# Fitting a nanobody to an acyl carrier protein

A protein surface that mixes hydrocarbon, exposed backbone and both kinds of charge poses a chemical problem: a binder must cover the greasy parts without leaving buried polar groups unpaired. Here that surface consists of helices and neighbouring loops on an acyl carrier protein from Myceligenerans, and the binder is a 121-residue nanobody.

Target sequence: MSSLDDTTERYIKNLICDILDVNPSDVSETSPLARHGADSLATIEIITRLEQTLGITIERQDVPRMADLAGVYDVVAEAGRRKD

Starting nanobody: QVQLQESGGGLEQPGGSLRLSCATSGVGFRINAVGWYRQAPGKQRELVATFSSGGTTNYADFVEGRFTISRDNAKNTVYLQMNGLRPEDTAVYYCHAFALNRVTRRVSLYWGQGTQVTVSS

Structure prediction before any mutation:
């Protein structure tokens, strides 16, 4: 069960895959992003780009949860709901 | 629901300028960010620029300083000023928003219907 709709998930997946320079068809929801080149610098870029493009704030304690797309989607959905 | 209405597209010569507008409205929504995507024939949709509610802007690398995103809060309108237009900028330009539905607490991306920009070769 996804925490975001399909259109939003595709947007996020494409953004991440563009940063990692990988084909979105090669990345499953549960495959570790580190396997696709997500080192510390790439992770910072992903977070920065998500915050800038979606207008959200990703908390430092949530970063470990972003090890795969499923975790990214959950973190983004939670961040988008914060600050009523 | 969030409603997005684009305008300002048209035909231009290389080196020319256009200003796109995106009127936004959404009773019961909080807009986290608004921006522009484009889609050329036979290509995938790609991000052009965004403007977050906090005032931060972001641009795709291909913009190369030629486009500027801005907001007029009094009109609830986001603009894309496009200068130095090139034939490869030819595409349908879509406004998009990332927004929270305050009632359901769901967040989603919303899209306008698009406005055509054509730059002659």
């Amino acid at each position: 069960m996804s925490s975001l709709d399909d259109t939003t998930e595709r947007y996020i997946k494409n953004l991440i895959c563009d940063i990692l320079d990988v084909n979105p068809s090669d990345v499953s929801e549960t495959s570790p992003l580190a396997r696709h080149g997500a080192d510390s610098l790439a992770t910072i870029e992903i977070i920065t780009r998500l915050e800038q493009t979606l207008g959200i704030t990703i908390e430092r304690q949530d970063v470990p949860r972003m090890a795969d797309l499923a975790g990214v989607y959950d973190v983004v959905a939670e961040a988008g709901r914060r600050k009523d | 629901q969030v409603q997005l209405q684009e305008s300002g597209g048209g035909l231009e010569q290389p080196g020319g300028s256009l200003r796109l507008s995106c009127a936004t409205s959404g009773v019961g929504f909080r807009i986290n960010a608004v921006g522009w995507y484009r889609q050329a024939p036979g290509k995938q949709r790609e991000l052009v620029a965004t403007f977050s509610s906090g005032g931060t802007t972001n641009y795709a690398d291909f913009v190369e300083g030629r486009f500027t995103i801005s907001r007029d809060n009094a009109k609830n309108t986001v603009y894309l000023q496009m200068n130095g237009l090139r034939p490869e900028d030819t595409a349908v330009y879509y406004c998009h928003a990332f927004a929270l539905n305050r009632v359901t607490r769901r967040v989603s991306l919303y899209w306008g219907q698009g406005t055509q920009v054509t730059v002659s070769s």

All structures and outcomes here are computer predictions, not measurements of binding. Numbering runs sequentially along each chain, without an antibody numbering scheme, and CDR1, CDR2 and CDR3 are the nanobody's binding loops. Every substitution is in the nanobody, and each variant is compared with the template, the best design up to that point.

## Asparagine 32 to glycine, threonine 56 to glycine, phenylalanine 98 to methionine

What follows from one substitution in each binding loop?

Prediction: The variant scores far below the template. Asn32 lies against target Gly55 and hydrogen-bonds to the target's Gly80 backbone, while Thr56 grazes target Gln52. Neither glycine holds a contact. Met98 still meets target Leu54 and Ile56, but a flexible chain may fill that space less well than a ring.

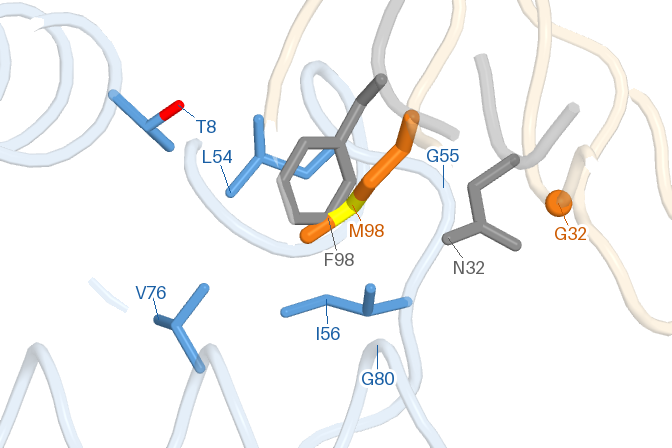
Phenylalanine 98 to methionine and asparagine 32 to glycine near target Leu54, Ile56 and Gly80, with old side chains gray, new ones orange and target residues blue. These views use one predicted model apiece and draw its polar contacts as dashes; the discussion ignores those that don't recur across predictions.

## Asparagine 32 to leucine, asparagine 58 to phenylalanine

How do hydrophobic replacements in CDR1 and CDR2 fare?

Prediction: Modelled binding weakens. Leu32 rests on target Gly80 and Lys83 but cannot make asparagine's hydrogen bond, and binder Arg30 also loses its bond to Gly80. Phe58 extends its position's contact from target Gln52 to Arg49 and Thr53. The added packing apparently fails to repay the lost bonds.

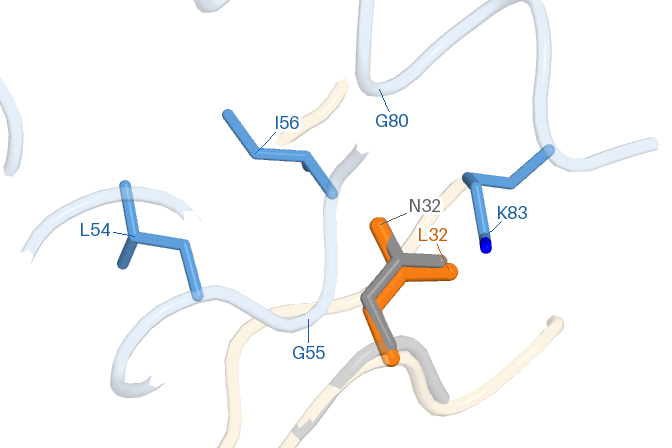
Asparagine 32 to leucine near target Gly55, Gly80 and Lys83.

## Asparagine 32 to leucine, valine 107 to glycine

What if leucine 32 accompanies a glycine in CDR3?

Prediction: By the model, binding is less likely. Leu32 makes the same trade. Gly107 forms backbone hydrogen bonds with target Ser3 and Asp5 but gives up valine's packing against target Ala77, Gly80 and Arg81, probably leaving that helix poorly covered.

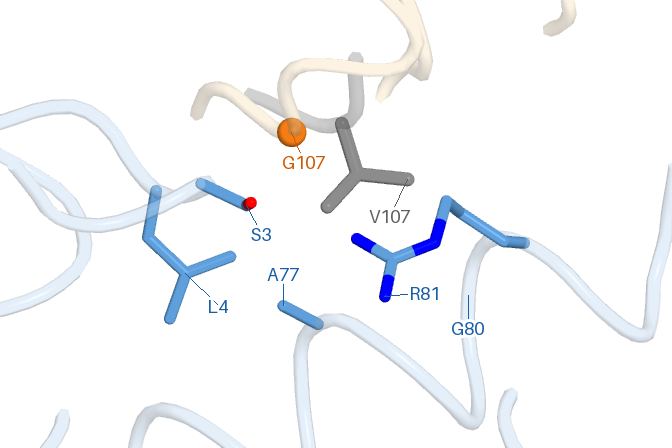
Valine 107 to glycine near target Ser3, Ala77, Gly80 and Arg81.

## Asparagine 101 to aspartate, valine 103 to threonine, valine 107 to tyrosine

How does CDR3 respond to these three together?

Prediction: The variant scores far lower, and the model cannot place it reliably. Of the three original residues, only Val107 steadily touches the target. Tyrosine may be too bulky for its place beside target Ala77 and Gly80.

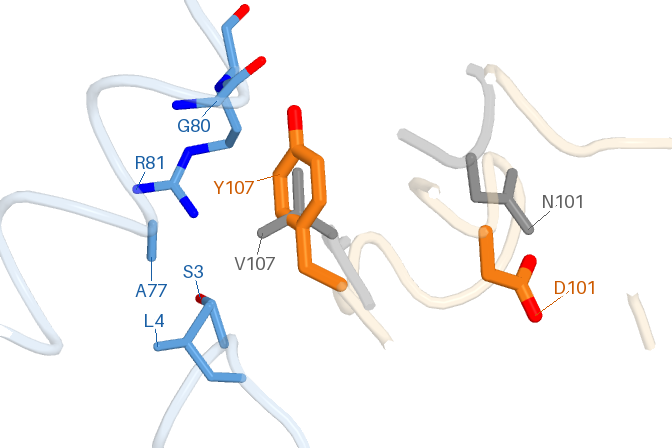
Valine 107 to tyrosine and asparagine 101 to aspartate, with target Ala77, Gly80 and Arg81.

## Asparagine 32 to serine, arginine 105 to alanine

What do shorter side chains in CDR1 and CDR3 do?

Prediction: The variant is expected to bind more weakly. Ser32 stays against target Gly55, but its backbone partner is now target Leu54 instead of Gly80. Ala105 cannot reproduce arginine's hydrogen bond to the target's Arg81 backbone. Either change could be responsible.

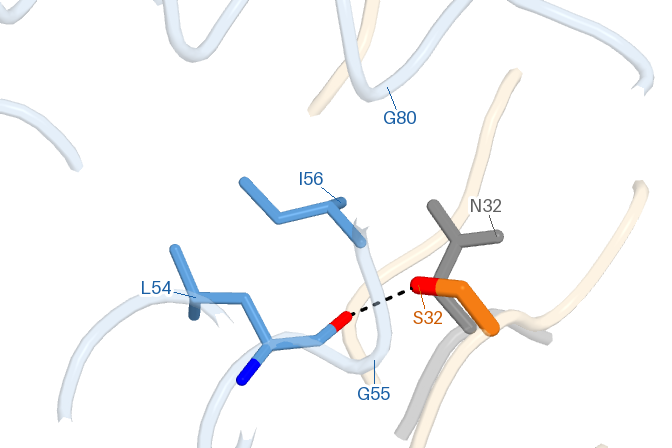
Asparagine 32 to serine near target Leu54, Gly55 and Gly80.

## Threonine 56 to lysine, asparagine 58 to phenylalanine

What happens when both substitutions fall in CDR2?

Prediction: The variant scores above the template and replaces it. Lys56 loses threonine's faint touch on target Gln52, while Phe58 packs there as asparagine did, presumably offering a broader face. Nearby, binder Leu47 gains contact with target Thr53, and binder Thr50 hydrogen-bonds to the Gln52 backbone.

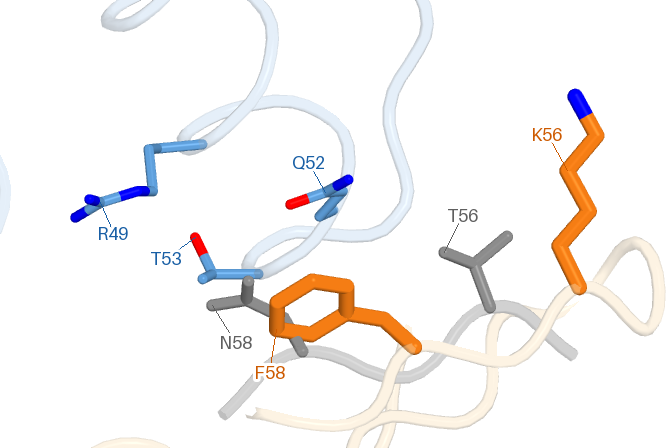
Asparagine 58 to phenylalanine and threonine 56 to lysine, with target Arg49, Gln52 and Thr53.

## Asparagine 32 to leucine, alanine 33 to leucine, phenylalanine 58 to alanine

How do two CDR1 leucines combine with a smaller CDR2 residue?

Prediction: The modelled interaction gets weaker. Leu33 covers target Thr53, Leu54 and Gly55, where alanine reaches only Leu54. However, Ala58 lets go of target Gln52, Leu32 again trades its hydrogen bond for packing, and binder Arg30 loses backbone bonds to target Gly80 and Arg82.

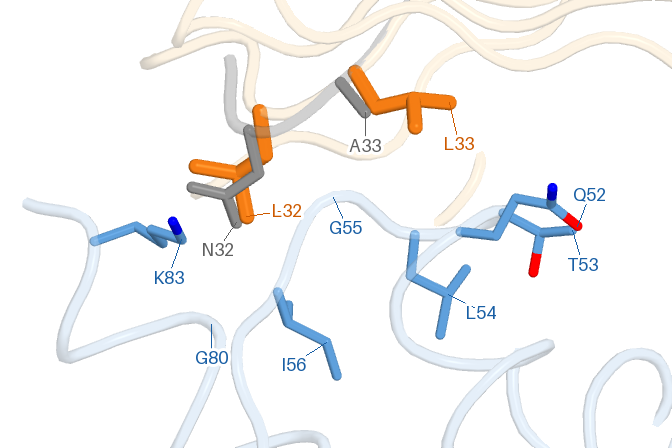
Asparagine 32 to leucine and alanine 33 to leucine near target Thr53, Leu54, Gly55 and Gly80.

## Asparagine 32 to leucine, alanine 33 to leucine, valine 107 to leucine

And if those leucines come with a third in CDR3?

Prediction: Tighter binding is expected, and this becomes the template. Leu32 meets target Gly80, and Leu33 again spans target Thr53 to Gly55. Leu107 keeps valine's contacts with target Ala77 and Gly80, exchanges Arg81 for Leu4, and pairs its backbone with target Ser3 and Asp5. Since the CDR1 pair is shared with the previous variant, the difference lies in keeping Phe58, adding Leu107, or both.

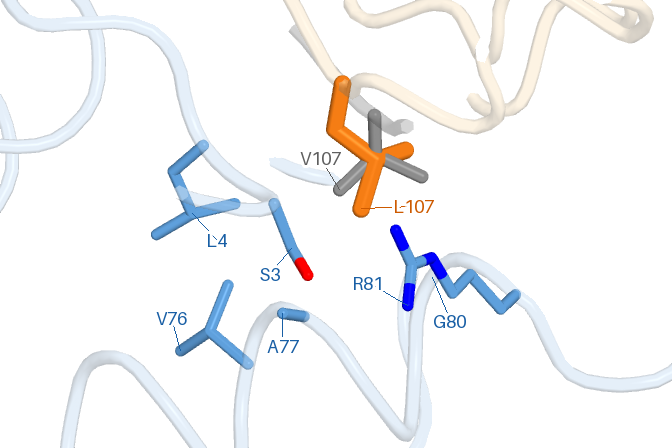
Valine 107 to leucine near target Ser3, Leu4, Ala77 and Gly80.

## Arginine 30 to histidine, phenylalanine 98 to tyrosine, arginine 102 to glycine

What comes of replacing one CDR1 and two CDR3 residues?

Prediction: The variant is far less likely to bind, by the model. His30 only brushes target Asp84, forfeiting arginine's backbone bonds to target Gly80 and Arg82. Tyr98 keeps target Leu54 but loses Thr8, perhaps because its hydroxyl suits this greasy spot poorly. Position 102 has no steady contact before or after.

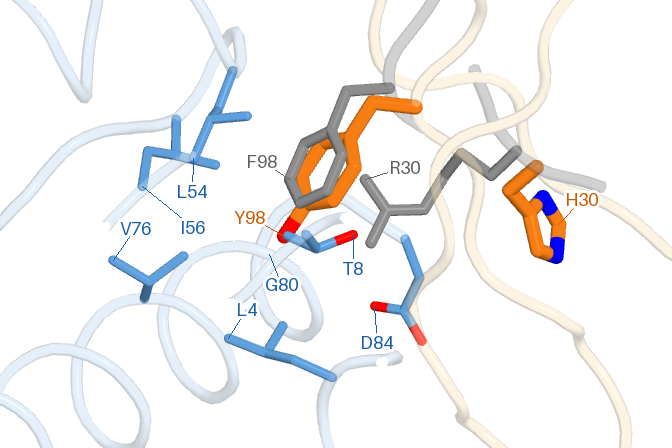
Phenylalanine 98 to tyrosine and arginine 30 to histidine, with target Thr8, Leu54, Gly80 and Asp84.

## Alanine 99 to valine, asparagine 101 to aspartate

What effect does this pair in CDR3 have?

Prediction: The modelled interaction strengthens, and both substitutions are carried forward. Neither position steadily touches the target, so direct contacts offer no explanation, though the loop's shape may change. Binder Arg30 moves its backbone bonding to target Lys83, which binder Leu32 now also touches.

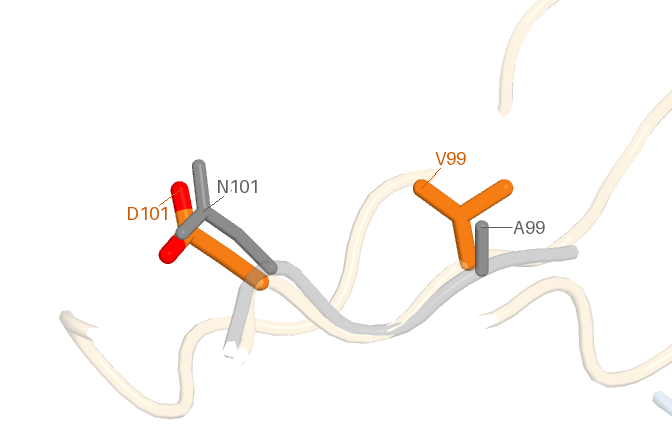
Alanine 99 to valine and asparagine 101 to aspartate, with no target residue close enough to draw.

## Phenylalanine 98 to leucine, arginine 102 to lysine, leucine 109 to arginine

How do two conservative swaps and a new charge affect CDR3?

Prediction: The variant falls far below the template, with no dependable binding orientation. In the template, Phe98 contacts target Thr8 and Leu54, Arg102 forms a salt bridge with target Asp84, and Leu109 lies across target Thr7, Thr8 and Tyr11. Burying a charge on that uncharged patch is a plausible cause.

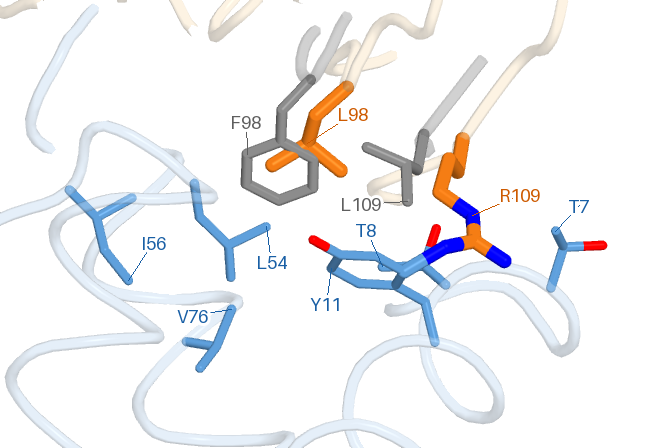
Leucine 109 to arginine and phenylalanine 98 to leucine near target Thr7, Thr8, Tyr11 and Leu54.

## Leucine 100 to tryptophan, arginine 105 to alanine, serine 108 to tyrosine

What do two rings and an alanine do in CDR3?

Prediction: Weaker binding is expected. Trp100 keeps leucine's contact with target Arg81 but not Asp84, and Tyr108 touches target Asp5 as serine does. Ala105 loses the salt bridge to Asp84 and the hydrogen bonds to Arg81. Both Ala105 variants score lower, suggesting that the arginine matters.

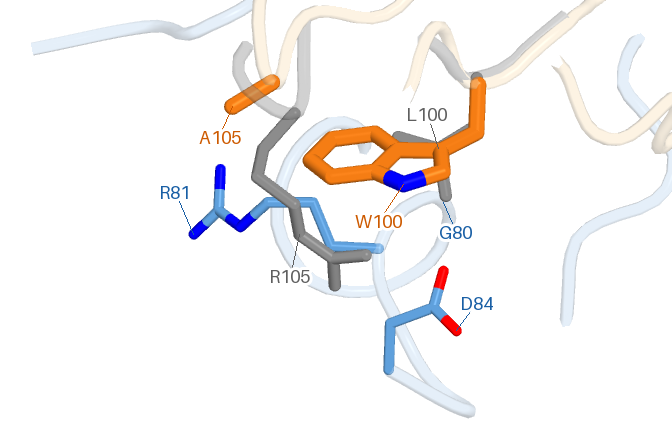
Leucine 100 to tryptophan and arginine 105 to alanine near target Gly80, Arg81 and Asp84.

## Leucine 32 to glutamate, leucine 100 to lysine

What happens with opposite charges in CDR1 and CDR3?

Prediction: The variant scores far lower and finds no reliable placement. In the template, Leu32 covers target Gly80 and Lys83, and Leu100 covers target Arg81 and Asp84. Although most of these partners are charged, their hydrocarbon portions may suit leucine better than groups that are costly to pull from water.

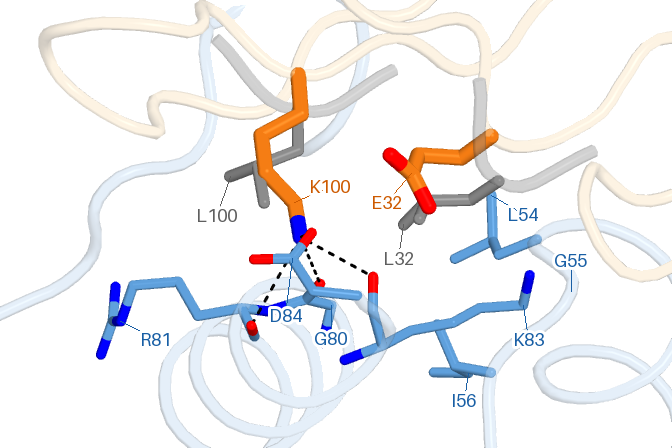
Leucine 100 to lysine and leucine 32 to glutamate near target Gly80, Arg81, Lys83 and Asp84.

## Serine 52 to arginine, leucine 107 to isoleucine

How does a CDR2 arginine fare alongside a CDR3 isomer swap?

Prediction: Modelled binding is much weaker. Ile107 retains all of leucine's partners. Where serine only grazes target Gly55, Arg52 presses against it and bonds to the target's Ile56 backbone, but also brings positive charge near target Lys83. Repulsion is a likely cause, though isoleucine's different branching may contribute.

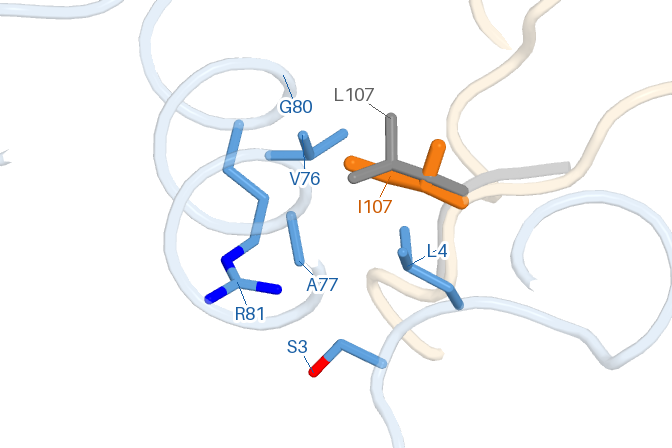
Leucine 107 to isoleucine near target Leu4, Ala77 and Gly80.

## Phenylalanine 29 to serine, glycine 54 to aspartate, serine 108 to histidine

What results from a polar substitution in each loop?

Prediction: The variant scores higher and becomes the template. Binder Asp54 forms a salt bridge with target Lys83, where glycine has no contact. His108 adds a hydrogen bond to serine's packing on target Asp5, while position 29 still makes no steady contact. Both new polar pairings may help.

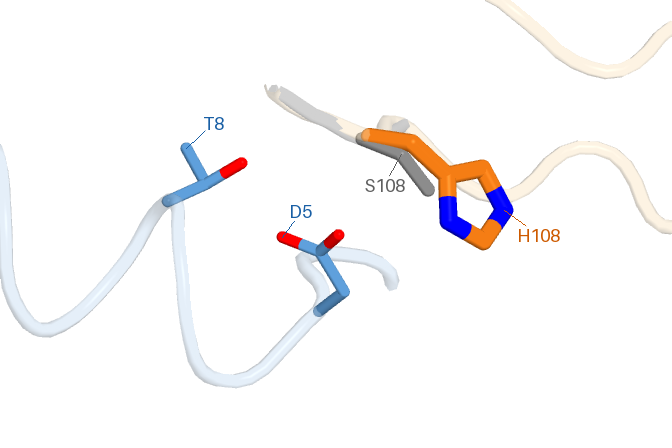
Serine 108 to histidine near target Asp5 and Thr8.

## Phenylalanine 98 to glutamine, leucine 107 to glutamine

How do two amide side chains behave in CDR3?

Prediction: The variant is predicted to bind far more weakly. Gln98 hydrogen-bonds to target Thr8 and still touches Leu54 but loses Ile56. Gln107 exchanges packing on target Ala77 and Gly80 for bonds to the target's Val76 and Ala77 backbone. These bonds seem a poor substitute for hydrophobic burial.

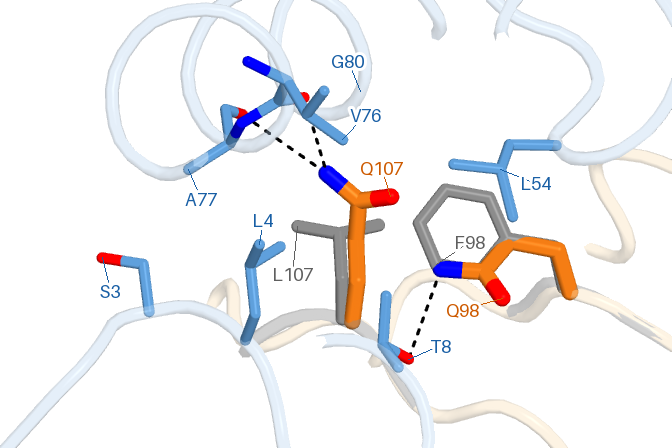
Leucine 107 to glutamine and phenylalanine 98 to glutamine near target Thr8, Leu54, Val76 and Ala77.

## What this target wants from a binder

The best design scores far above the start and has a confidently modelled interface. It carries Ser29, Leu32, Leu33, Asp54, Lys56, Phe58, Val99, Asp101, Leu107 and His108.

Final nanobody: QVQLQESGGGLEQPGGSLRLSCATSGVGSRILLVGWYRQAPGKQRELVATFSSDGKTFYADFVEGRFTISRDNAKNTVYLQMNGLRPEDTAVYYCHAFVLDRVTRRLHLYWGQGTQVTVSS

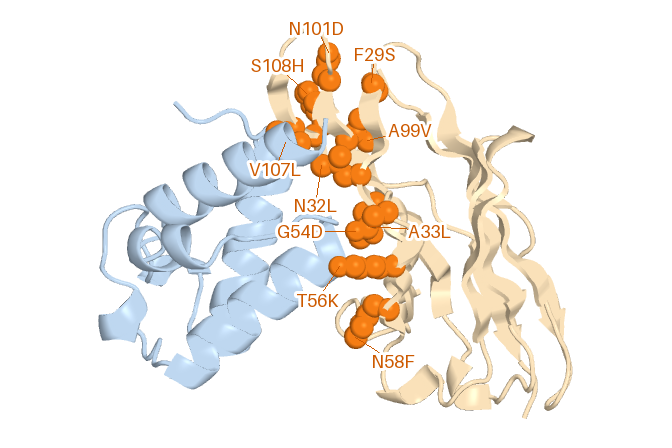
The final complex, with the target pale blue, the binder pale orange and side chains that differ from the start as orange spheres.

Because substitutions always come in groups, individual preferences are inferences. The predictions favor a hydrophobic centre: binder Phe98 on target Thr8, Leu54 and Ile56, binder Leu107 on target Leu4, Ala77 and Gly80, and binder Leu109 on target Thr7, Thr8 and Tyr11. Binder Leu33 and Phe58 extend this cover over target Gln52 to Gly55. Binder Leu32 and Leu100 lie against the end of the target's last helix, although Leu32 appears in an improvement only together with Leu33 and Leu107.

Around this centre, the predictions favor matched polar partners: binder Arg30 for the backbone at target Lys83, binder Asp54 for that lysine's charge, binder Arg102 and Arg105 for target Asp84, and binder His108 for target Asp5. They disfavor variants that replace Phe98, shorten Arg30 or Arg105, put glycine or a polar side chain at 107, introduce charge at 32, 100 or 109, or place a positive group beside target Lys83.